The target was a peptidase M48 domain-containing protein from unclassified Betaproteobacteria, and the sequence used may represent a single domain of it. Its site centred on the edge of a β-strand, flanked by an arginine-rich helix and a loop. The binder was an 89-residue minibinder. No experiments were involved: all structures and binding effects were computational predictions.

Target sequence: MKTHRQYPLKTCLAATLLLVSTAAMPQAAPDKRQAPAAAKKSAPARATHLLHLTALRLVDSGWTDQRVLNAVRTARRILAQCSVKLERMELVSLAVPQNLLDFSRPMALELVRDYRVTRPAVYFVRDTLSSPALGAEAIGHSSSGTTPVLASTVWITAAIRDPGVALARELAHVLMDSGDRSEEPGNLMREQTSARSTALTPAQCSRMRETAGRNGLLKKAK

Starting binder: DDDDDDDDDLPVFIIDLEKSPDKDKLKVKINGFNPNPEKNIDDTVERIAKIILNFFGDKDEFDDKTIKELKKEIKKKIEKALSKNAKKK

Co-folded model of the target and the binder:
């Protein structure tokens, strides 16, 4: 038979750009009012480096758009201490077969091969198969020698308790291209994470900016 | 409410992709979540178009006319989403 490899884009355009103009405010409305107020005063440090992030949320993973956005907002605040601004994000909500919902290395390989996106990329997935459940994992730019297709990816499972802090930590591993841990109390890169361990030292921030810039994962701000 | 680089300033476009079992269709939904991504709409169109085209895979099957039509539809939908968000102001 003939190869009808196609121009699938004509087929894609005939398939549907269904724009669901769901309301502009998918977020929980209760947050508007609790403005902690103008008590904080420091002028924010200027961003010197810009991060563009692609996030994938698997439908039926236990992640909602709002839960993802809350985690990303927290990670954005944490990374800002290093003059790294999360400038833009695209969040892809993706329906996948059941065998692609729970994180594993074979699952990750299949998912990223079938659904390629720009790096760095973060995947919000399920894990119901591990004991204990995996919370988060990062694959660095250079530490992916056996699986280069997974370079610069971050994986956050629905089992995680502090997803925003975990996201910041795993992004920091990717951006520094390092699995190094810190012994300092309150440091984000401690071996055991907590909601109150969010600090990065000036040396860690410099490593992040330099390494990620060299790896093409950050762009300098003008 | 926090100003500066807080939650309200993060430009996010949520792209819902649903792949048809017969692979002939991709359902795409685009929602806006930042009322003020004003000066980069063409850049946003390019980024979303790239995401969609990468999901269809191969590089040699998209002619320029088809890509132009896709970008036109993406831009129309983004402008509608931005207009709805700006009206809340």
């Amino acid at each position: 038979m003939k190869t009808h490899r196609q121009y699938p884009l004509k087929t894609c355009l005939a398939a549907t750009l269904l724009l669901v103009s769901t309301a502009a405010m998918p977020q929980a409305a209760p947050d508007k009012r609790q403005a902690p107020a103008a008590a904080k005063k420091s002028a924010p440090a200027r961003a010197t480096h810009l991060l563009h992030l692609t996030a994938l949320r698997l439908v039926d993973s236990g992640w909602t758009d709002q839960r993802v956005l809350n985690a990303v907002r927290t990670a954005r605040r944490i990374l800002a201490q290093c003059s790294v601004k999360l400038e833009r994000m695209e969040l892809v909500s993706l329906a996948v077969p059941q065998n692609l919902l729970d994180f594993s290395r074979p699952m990750a390989l299949e998912l990223v091969r079938d659904y390629r996106v720009t790096r760095p990329a973060v995947y919000f997935v399920r894990d119901t198969l591990s004991s204990p459940a995996l919370g988060a994992e990062a694959i660095g730019h250079s530490s992916s020698g056996t699986t280069p297709v997974l370079a610069s990816t971050v994986w956050i499972t629905a089992a995680i308790r502090d997803p925003g802090v975990a996201l910041a930590r795993e992004l920091a591993h990717v951006l520094m291209d390092s699995g190094d841990r810190s012994e300092e109390p309150g440091n984000l890169m401690r071996e055991q994470t907590s909601a109150r361990s969010t600090a990065l030292t000036p040396a860690q921030c410099s490593r992040m900016r330099e390494t990620a810039g060299r790896n093409g994962l950050l762009k300098k701000a003008k | 409410d926090d100003d500066d680089d807080d939650d309200d300033d993060l430009p996010v476009f949520i792209i819902d992709l649903e792949k048809s079992p017969d692979k002939d269709k991709l359902k795409v939904k685009i929602n806006g979540f930042n009322p003020n991504p004003e000066k980069n709409i063409d850049d946003t169109v390019e980024r979303i178009a790239k995401i969609i085209l990468n999901f269809f895979g191969d590089k040699d099957e998209f002619d320029d006319k088809t890509i132009k039509e896709l970008k036109k539809e993406i831009k129309k939908k983004i402008e509608k989403a931005l207009s709805k968000n700006a009206k809340k102001k």

In the starting model, the binder's first strand paired with target Met89, Leu91 and Ser93 through backbone hydrogen bonds. Its acidic N-terminal tail lay beside target Arg73, Arg76 and Arg77, while its second strand and second helix met the target's N-terminal region. Each round made replacements in the incumbent, the best binder up to that point.

## Round 1

Binder Lys27, in the second strand, rested against target Leu18, and the loop residue Phe62 against target Leu9. When Lys27→Glu and Phe62→Trp were introduced, predicted binding was weakened. The variant could not be placed reliably on the target, so neither the charge reversal nor the larger ring could be singled out.

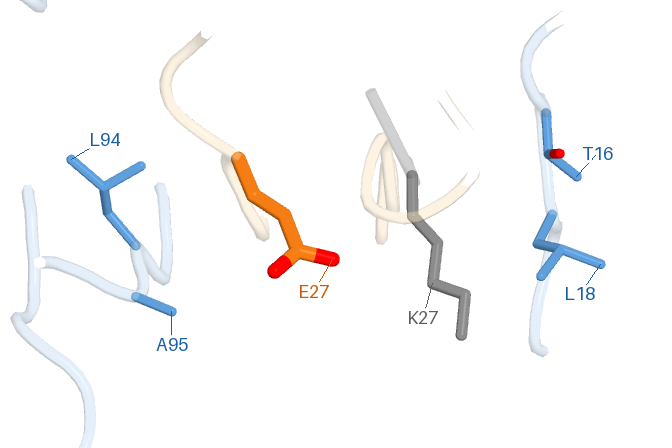
Lys27→Glu overlaid on the incumbent's pose near target Thr16 and Leu18, with the old side chain gray, the new one orange and target residues blue. In every panel, a dashed line is a polar contact in that particular model; the text goes by what most predictions agree on, which may be fewer bonds.

## Round 2

Binder Lys19 grazed target Tyr115, and Leu26 brushed target Ala15 and Thr16. Lys19→Glu with Leu26→Met rendered the binder less potent in the prediction. No dependable binding arrangement emerged, and such faint original contacts did not explain the loss.

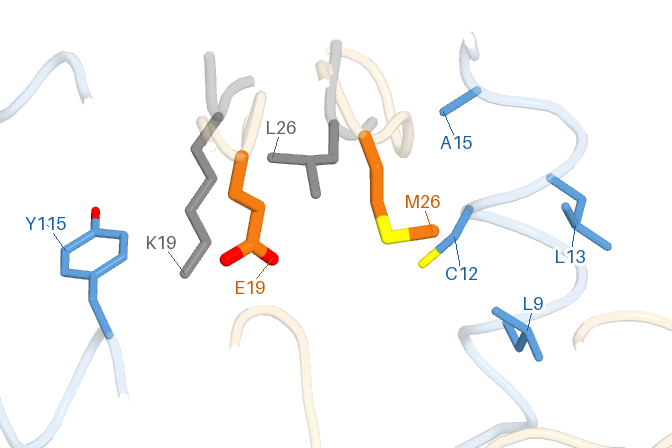
Leu26→Met and Lys19→Glu overlaid on the incumbent's pose, with target Cys12, Ala15 and Tyr115.

## Round 3

Lys19→Ile changed the same first-strand position beside target Tyr115, and Glu69→Arg changed a second-helix residue that just reached target Leu13. The computed result was a loss relative to the incumbent, with the binder's placement uncertain. Both acidic and hydrophobic substitutes for Lys19 had now fared poorly, though neither had been tried alone.

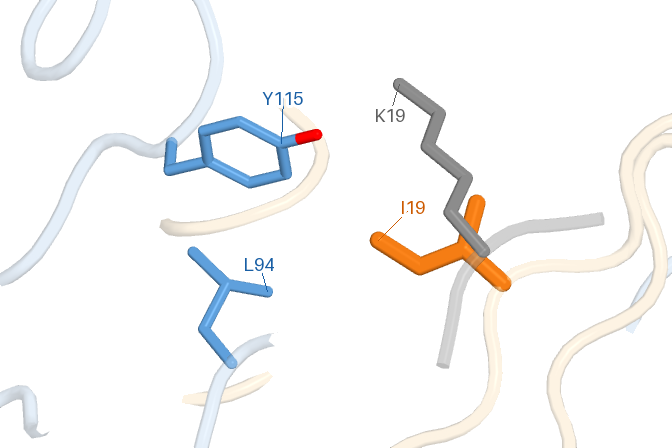
Lys19→Ile overlaid on the incumbent's pose near target Leu94 and Tyr115.

## Round 4

Binder Asp1 lightly touched target Lys32, while Val12, in the pairing strand, sat against target Leu69 and Met89. The Asp1→Glu, Val12→Ala variant was predicted to bind worse and was dropped. Its pose was unresolved. The terminal change was conservative, so the likelier cause was that alanine covered too little of this hydrophobic patch.

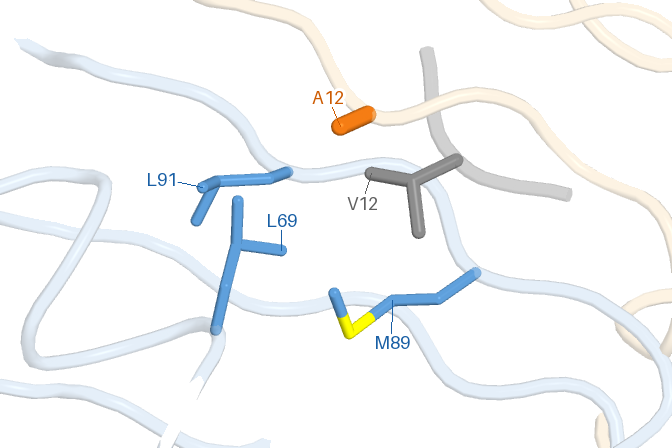
Val12→Ala overlaid on the incumbent's pose beside target Leu69, Met89 and Leu91.

## Round 5

Binder Leu10, just before the pairing strand, lay against target Arg76 and Leu86, whereas Asp58 in the first helix had no lasting partner. When Leu10→Arg and Asp58→Asn were introduced, modelled binding weakened and no trustworthy complex formed. Arginine may have been repelled by the target's basic residues while also giving up leucine's hydrophobic contact.

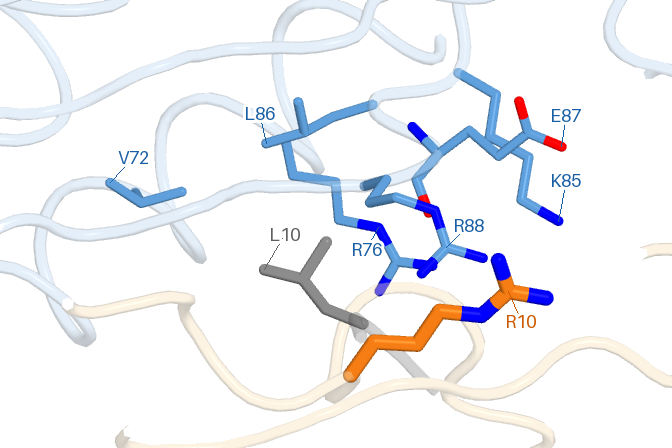
Leu10→Arg overlaid on the incumbent's pose among target Arg76, Lys85, Leu86 and Arg88.

## Round 6

Binder Lys29 leaned on target Val20. Lys77, in the second helix, hydrogen-bonded to the backbone of target Leu17 and touched Leu19. Lys29→Ala and Lys77→Ala together lowered predicted potency and left the pose in doubt. Alanine's methyl group presumably could not match lysine's reach, and it has no side-chain hydrogen-bond donor.

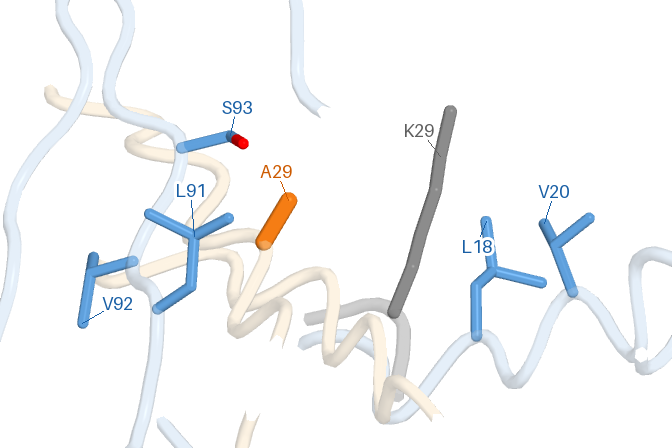
Lys29→Ala overlaid on the incumbent's pose near target Leu18 and Val20.

## Round 7

Binder Ile15 contacted target Glu90 and Val92 and made backbone hydrogen bonds to Leu91 and Ser93. Glu61, in a loop, skimmed target Gln6 and Leu9. For Ile15→Arg with Glu61→Asp, the prediction was a loss against the incumbent, with no reliable pose. Despite the nearby target glutamate, arginine may have been a poor substitute for a branched, strand-favoring hydrophobic residue.

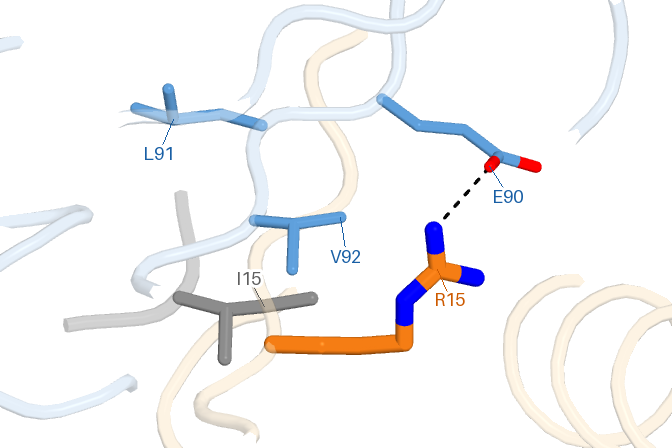
Ile15→Arg beside target Glu90, Leu91 and Val92.

## Round 8

Binder Pro11 made a backbone hydrogen bond with target Met89, and Phe55, in the first helix, rested on target Leu94 and Tyr115. The Pro11→Ile, Phe55→Ile variant was predicted to bind better and became the incumbent.

Ile11 kept the Met89 bond, added a backbone bond to target Glu87 and lay against Arg88. Proline lacks a backbone NH, so replacing it plausibly let the strand pairing extend. Ile55 retained Tyr115 but not Leu94. As the pose shifted, binder Asp9 gained a salt bridge to target Lys85, and binder Val28 left target Leu17. The longer pairing was an attractive explanation, but neither replacement was tested separately.

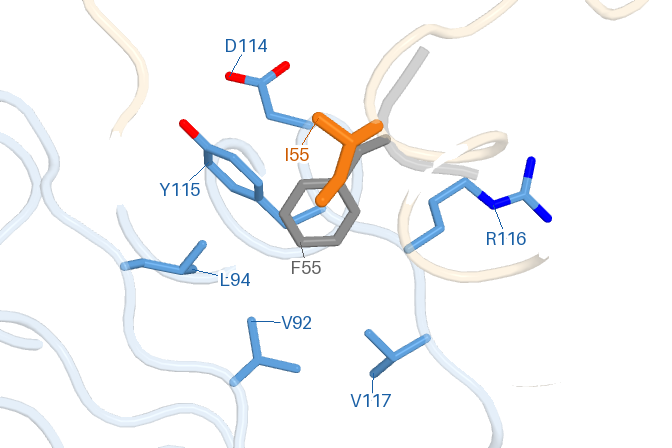
Phe55→Ile with target Val92, Leu94 and Tyr115.

## Round 9

In the new incumbent, binder Lys27 and Glu61 only brushed target Thr16 and Tyr7, respectively. Introducing Lys27→Ile and Glu61→Val weakened computed binding. Ile27 found no stable partner, Val61 scarcely reached target Leu9, and the shifted pose separated binder Ile51 from target Val92. The added hydrophobic surface apparently had little to bury itself against.

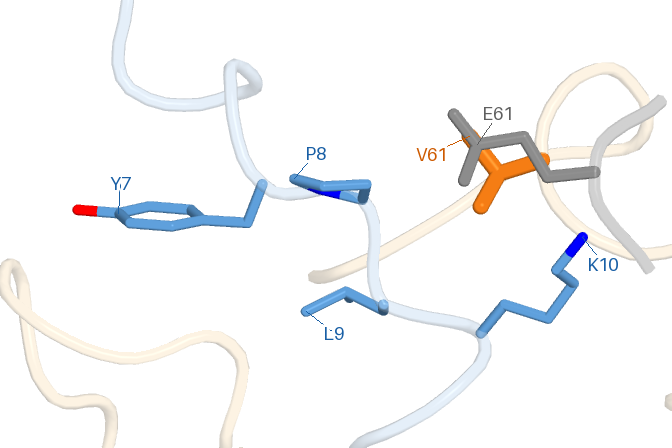
Glu61→Val near target Tyr7, Pro8, Leu9 and Lys10.

## Round 10

Binder Phe13 paired through its backbone with target Met89 and Leu91, and the loop residue Asn40 grazed target Glu87 and Arg88. Phe13→Met with Asn40→Tyr made the binder less potent in the model.

Met13 preserved the backbone bonds, while Tyr40 held no contact. The pose moved: binder Asp43 and Arg47 engaged target Arg88, and binder Phe56 met target Tyr7, but binder Thr44 lost its hydrogen bond to Arg88 and Ile14 left target Asp65. These mixed changes offered no clear explanation.

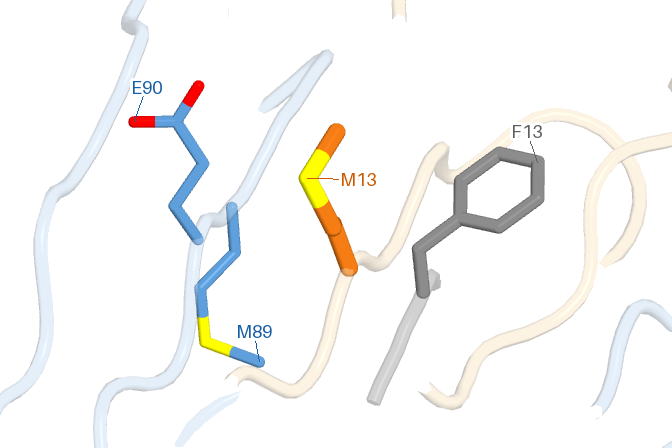
Phe13→Met beside target Met89 and Glu90.

## Round 11

Binder Asp24, in the second strand, made slight contact with target Cys12, and Phe62 by now had no steady partner. For Asp24→Met with Phe62→Trp, the predicted result was a large loss relative to the incumbent, and the complex could not be modelled with confidence. Trp62 had appeared in two losing variants, but the sparse contacts did not reveal why.

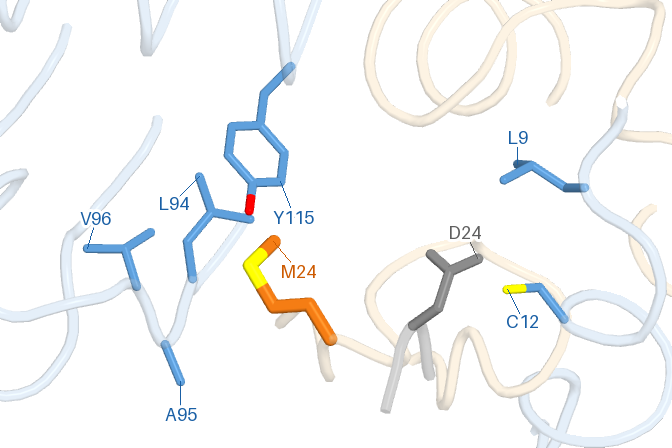
Asp24→Met overlaid on the incumbent's pose near target Cys12, Leu94 and Tyr115.

## Round 12

Binder Asp7 formed salt bridges with target Arg76 and Arg77, and Asn54, in the first helix, lay against target Arg116. The Asp7→Thr, Asn54→Asp variant was predicted to bind far worse and was discarded. No credible pose remained. Neutral threonine could not keep the salt bridges, a plausible cause, and an acid placed near Arg116 evidently did not compensate.

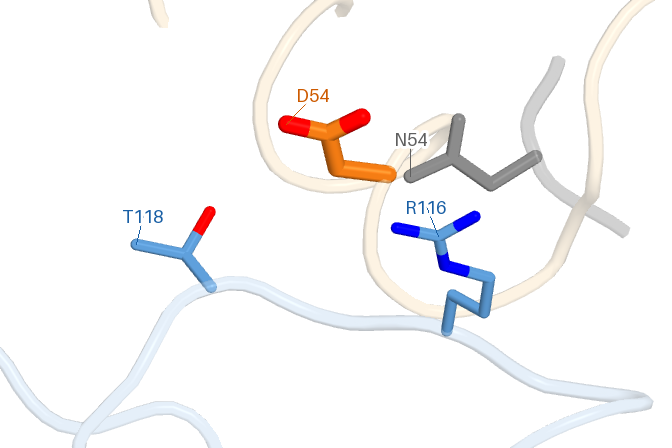
Asn54→Asp overlaid on the incumbent's pose near target Arg116 and Thr118.

## Round 13

Binder Val12 still touched target Leu69 and Met89, and Asn54 touched target Arg116. When Val12→Phe and Asn54→Arg were introduced, predicted binding improved, and both were carried forward.

Phe12 met the same partners as valine, probably covering them more fully, which would fit the earlier loss with alanine. Arg54 stretched along target Arg116, Val117 and Thr118, suggesting that reach mattered more here than complementary charge. In the adjusted pose, binder Ile55 gained contact with target Val92 and a backbone hydrogen bond to Arg116, and binder Phe56 reached target Tyr115. Binder Ile15, Thr44 and Ile51 lost their links to target Glu90, Arg88 and Val92, respectively. The credit could not be divided between the replacements.

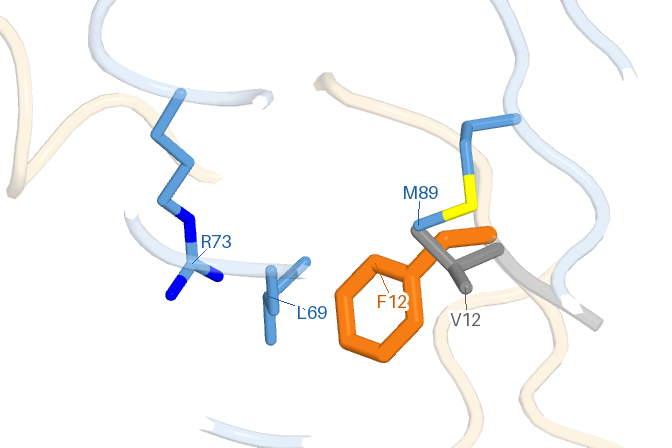
Val12→Phe beside target Leu69, Arg73 and Met89.

## Round 14

Binder Leu10 nestled among target Arg76, Leu86 and Arg88, while Lys59, in the first helix, grazed target Tyr7 and Asp114. Leu10→Val with Lys59→Pro rendered the binder far less potent by prediction. It adopted a different pose, in which Val10 only brushed target Thr22 and Pro59 had no lasting contact. Valine may have been too short for leucine's niche, and proline may have disturbed the helix.

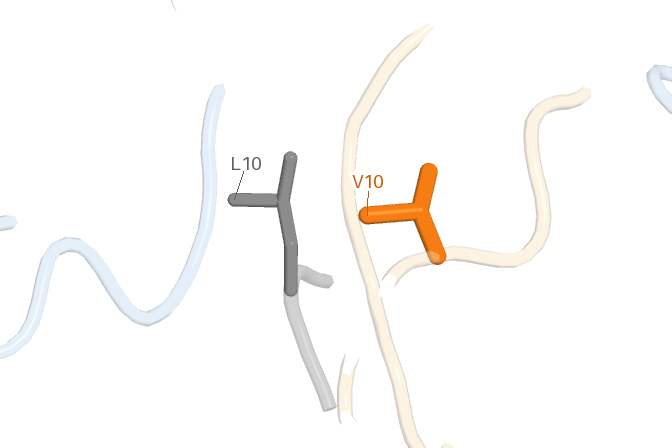
Leu10→Val with the old binder overlaid on the new pose and no target residue near enough to draw.

## Round 15

Pro21→Leu altered a binder loop residue with no steady target contact, and Lys59→Asp altered the lysine near target Tyr7 and Asp114. The computed outcome was a loss against the incumbent. The pose shifted, and neither new residue engaged the target. Like proline before it, aspartate removed a positive charge near Asp114, which may have contributed, as might loosening the loop at position 21.

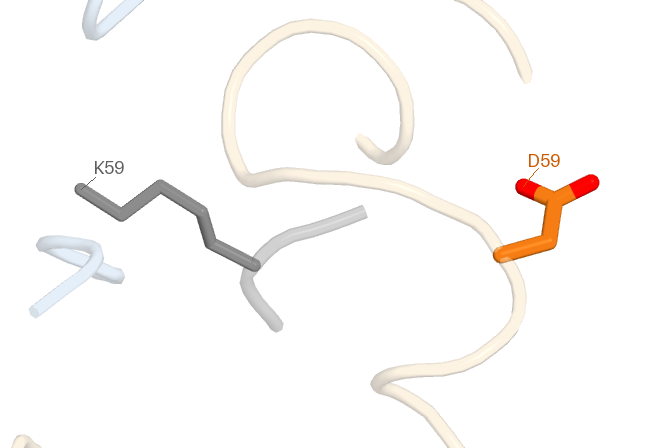
Lys59→Asp with the old binder overlaid on the new pose and no target residue within drawing range.

## Round 16

Binder Asp9 formed salt bridges with target Arg76 and Lys85. Arg47, in the first helix, bridged to target Glu90 but also pressed against the like-charged Arg88. The Asp9→Glu, Arg47→Glu variant brought essentially no predicted gain or loss, so the incumbent stayed.

Glu47 formed a salt bridge with target Arg88 in place of Glu90, while Glu9 merely grazed target Arg76 and Glu87. With the shift in pose, binder Asp7 lost its bridge to Arg76 and Ile55 its backbone bond to target Arg116. Relief of the repulsion may have been offset by these losses.

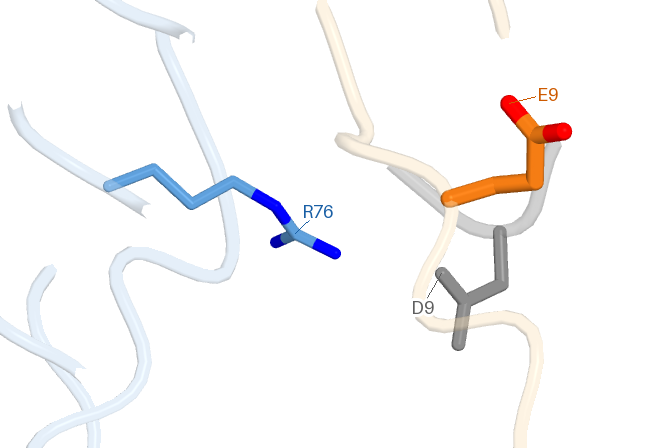
Asp9→Glu near target Arg76, with the old binder overlaid on the new pose.

## Round 17

Binder Asp4, in the tail, formed a salt bridge with target Arg77, and Arg47 again lay by target Arg88 and Glu90. When Asp4→Trp and Arg47→Tyr were introduced, predicted binding improved, and the variant became the incumbent.

The pose shifted and Trp4 held no steady contact, but Tyr47 hydrogen-bonded to both Arg88 and Glu90 and laid its ring against Arg88. A neutral hydroxyl can donate and accept hydrogen bonds, so it may have suited this oppositely charged pair better than arginine or glutamate. The contacts pointed to Tyr47, although no variant isolated it.

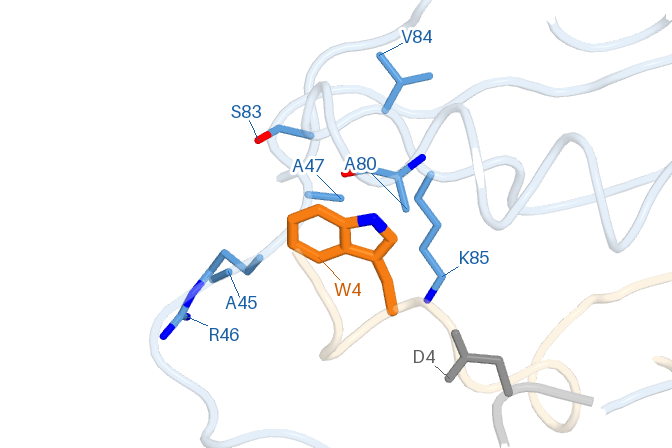
Asp4→Trp with the old binder overlaid on the new pose, near target Arg46, Ala80 and Lys85.

## What the target wants

The best design came from round 17 and carried Asp4→Trp, Pro11→Ile, Val12→Phe, Arg47→Tyr, Asn54→Arg and Phe55→Ile. It was predicted to bind far better than the starting design, with a confidently modelled interface.

Final binder: DDDWDDDDDLIFFIIDLEKSPDKDKLKVKINGFNPNPEKNIDDTVEYIAKIILRIFGDKDEFDDKTIKELKKEIKKKIEKALSKNAKKK

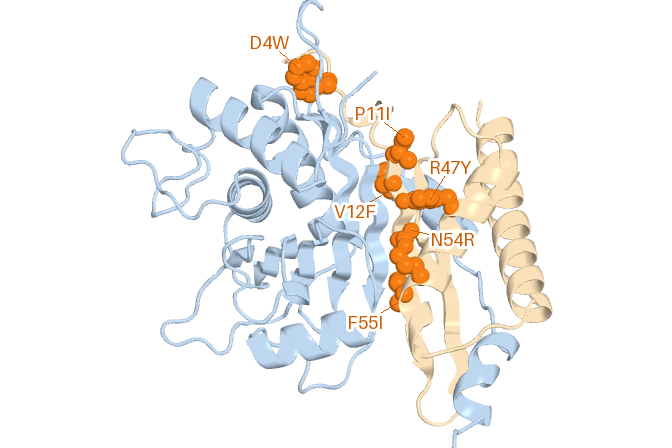
The final complex, with the target pale blue, the binder pale orange and the side chains that differ from the start as orange spheres.

The predictions favored a continuous strand at binder positions 11–17, paired with the target backbone from Glu87 to Ser93. Position 11 suited a residue with a free backbone NH. Hydrophobic side chains anchored this stretch: binder Leu10 by target Leu86, a large residue such as Phe12 over target Leu69 and Met89, Ile14 on target Leu91, and Leu17 on target Val92 and Leu94.

Ahead of the strand, the models favored aspartates at binder positions 7 and 9, facing target Arg76, Arg77 and Lys85. Along the first helix they favored a neutral, hydrogen-bonding aromatic at 47 for target Arg88 and Glu90, a long side chain at 54 for target residues 116–118, and hydrophobic residues at 55 and 56 for target Tyr115. Binder Lys59 ended up salt-bridged to target Asp114.

Because replacements came in pairs, the cautions remained inferences. The predictions disfavored shrinking binder positions 10 or 12, placing arginine at 10 or 15, and removing the charge at 7 or 59. They also gave little support for adding hydrophobic residues at peripheral positions with no target surface to cover.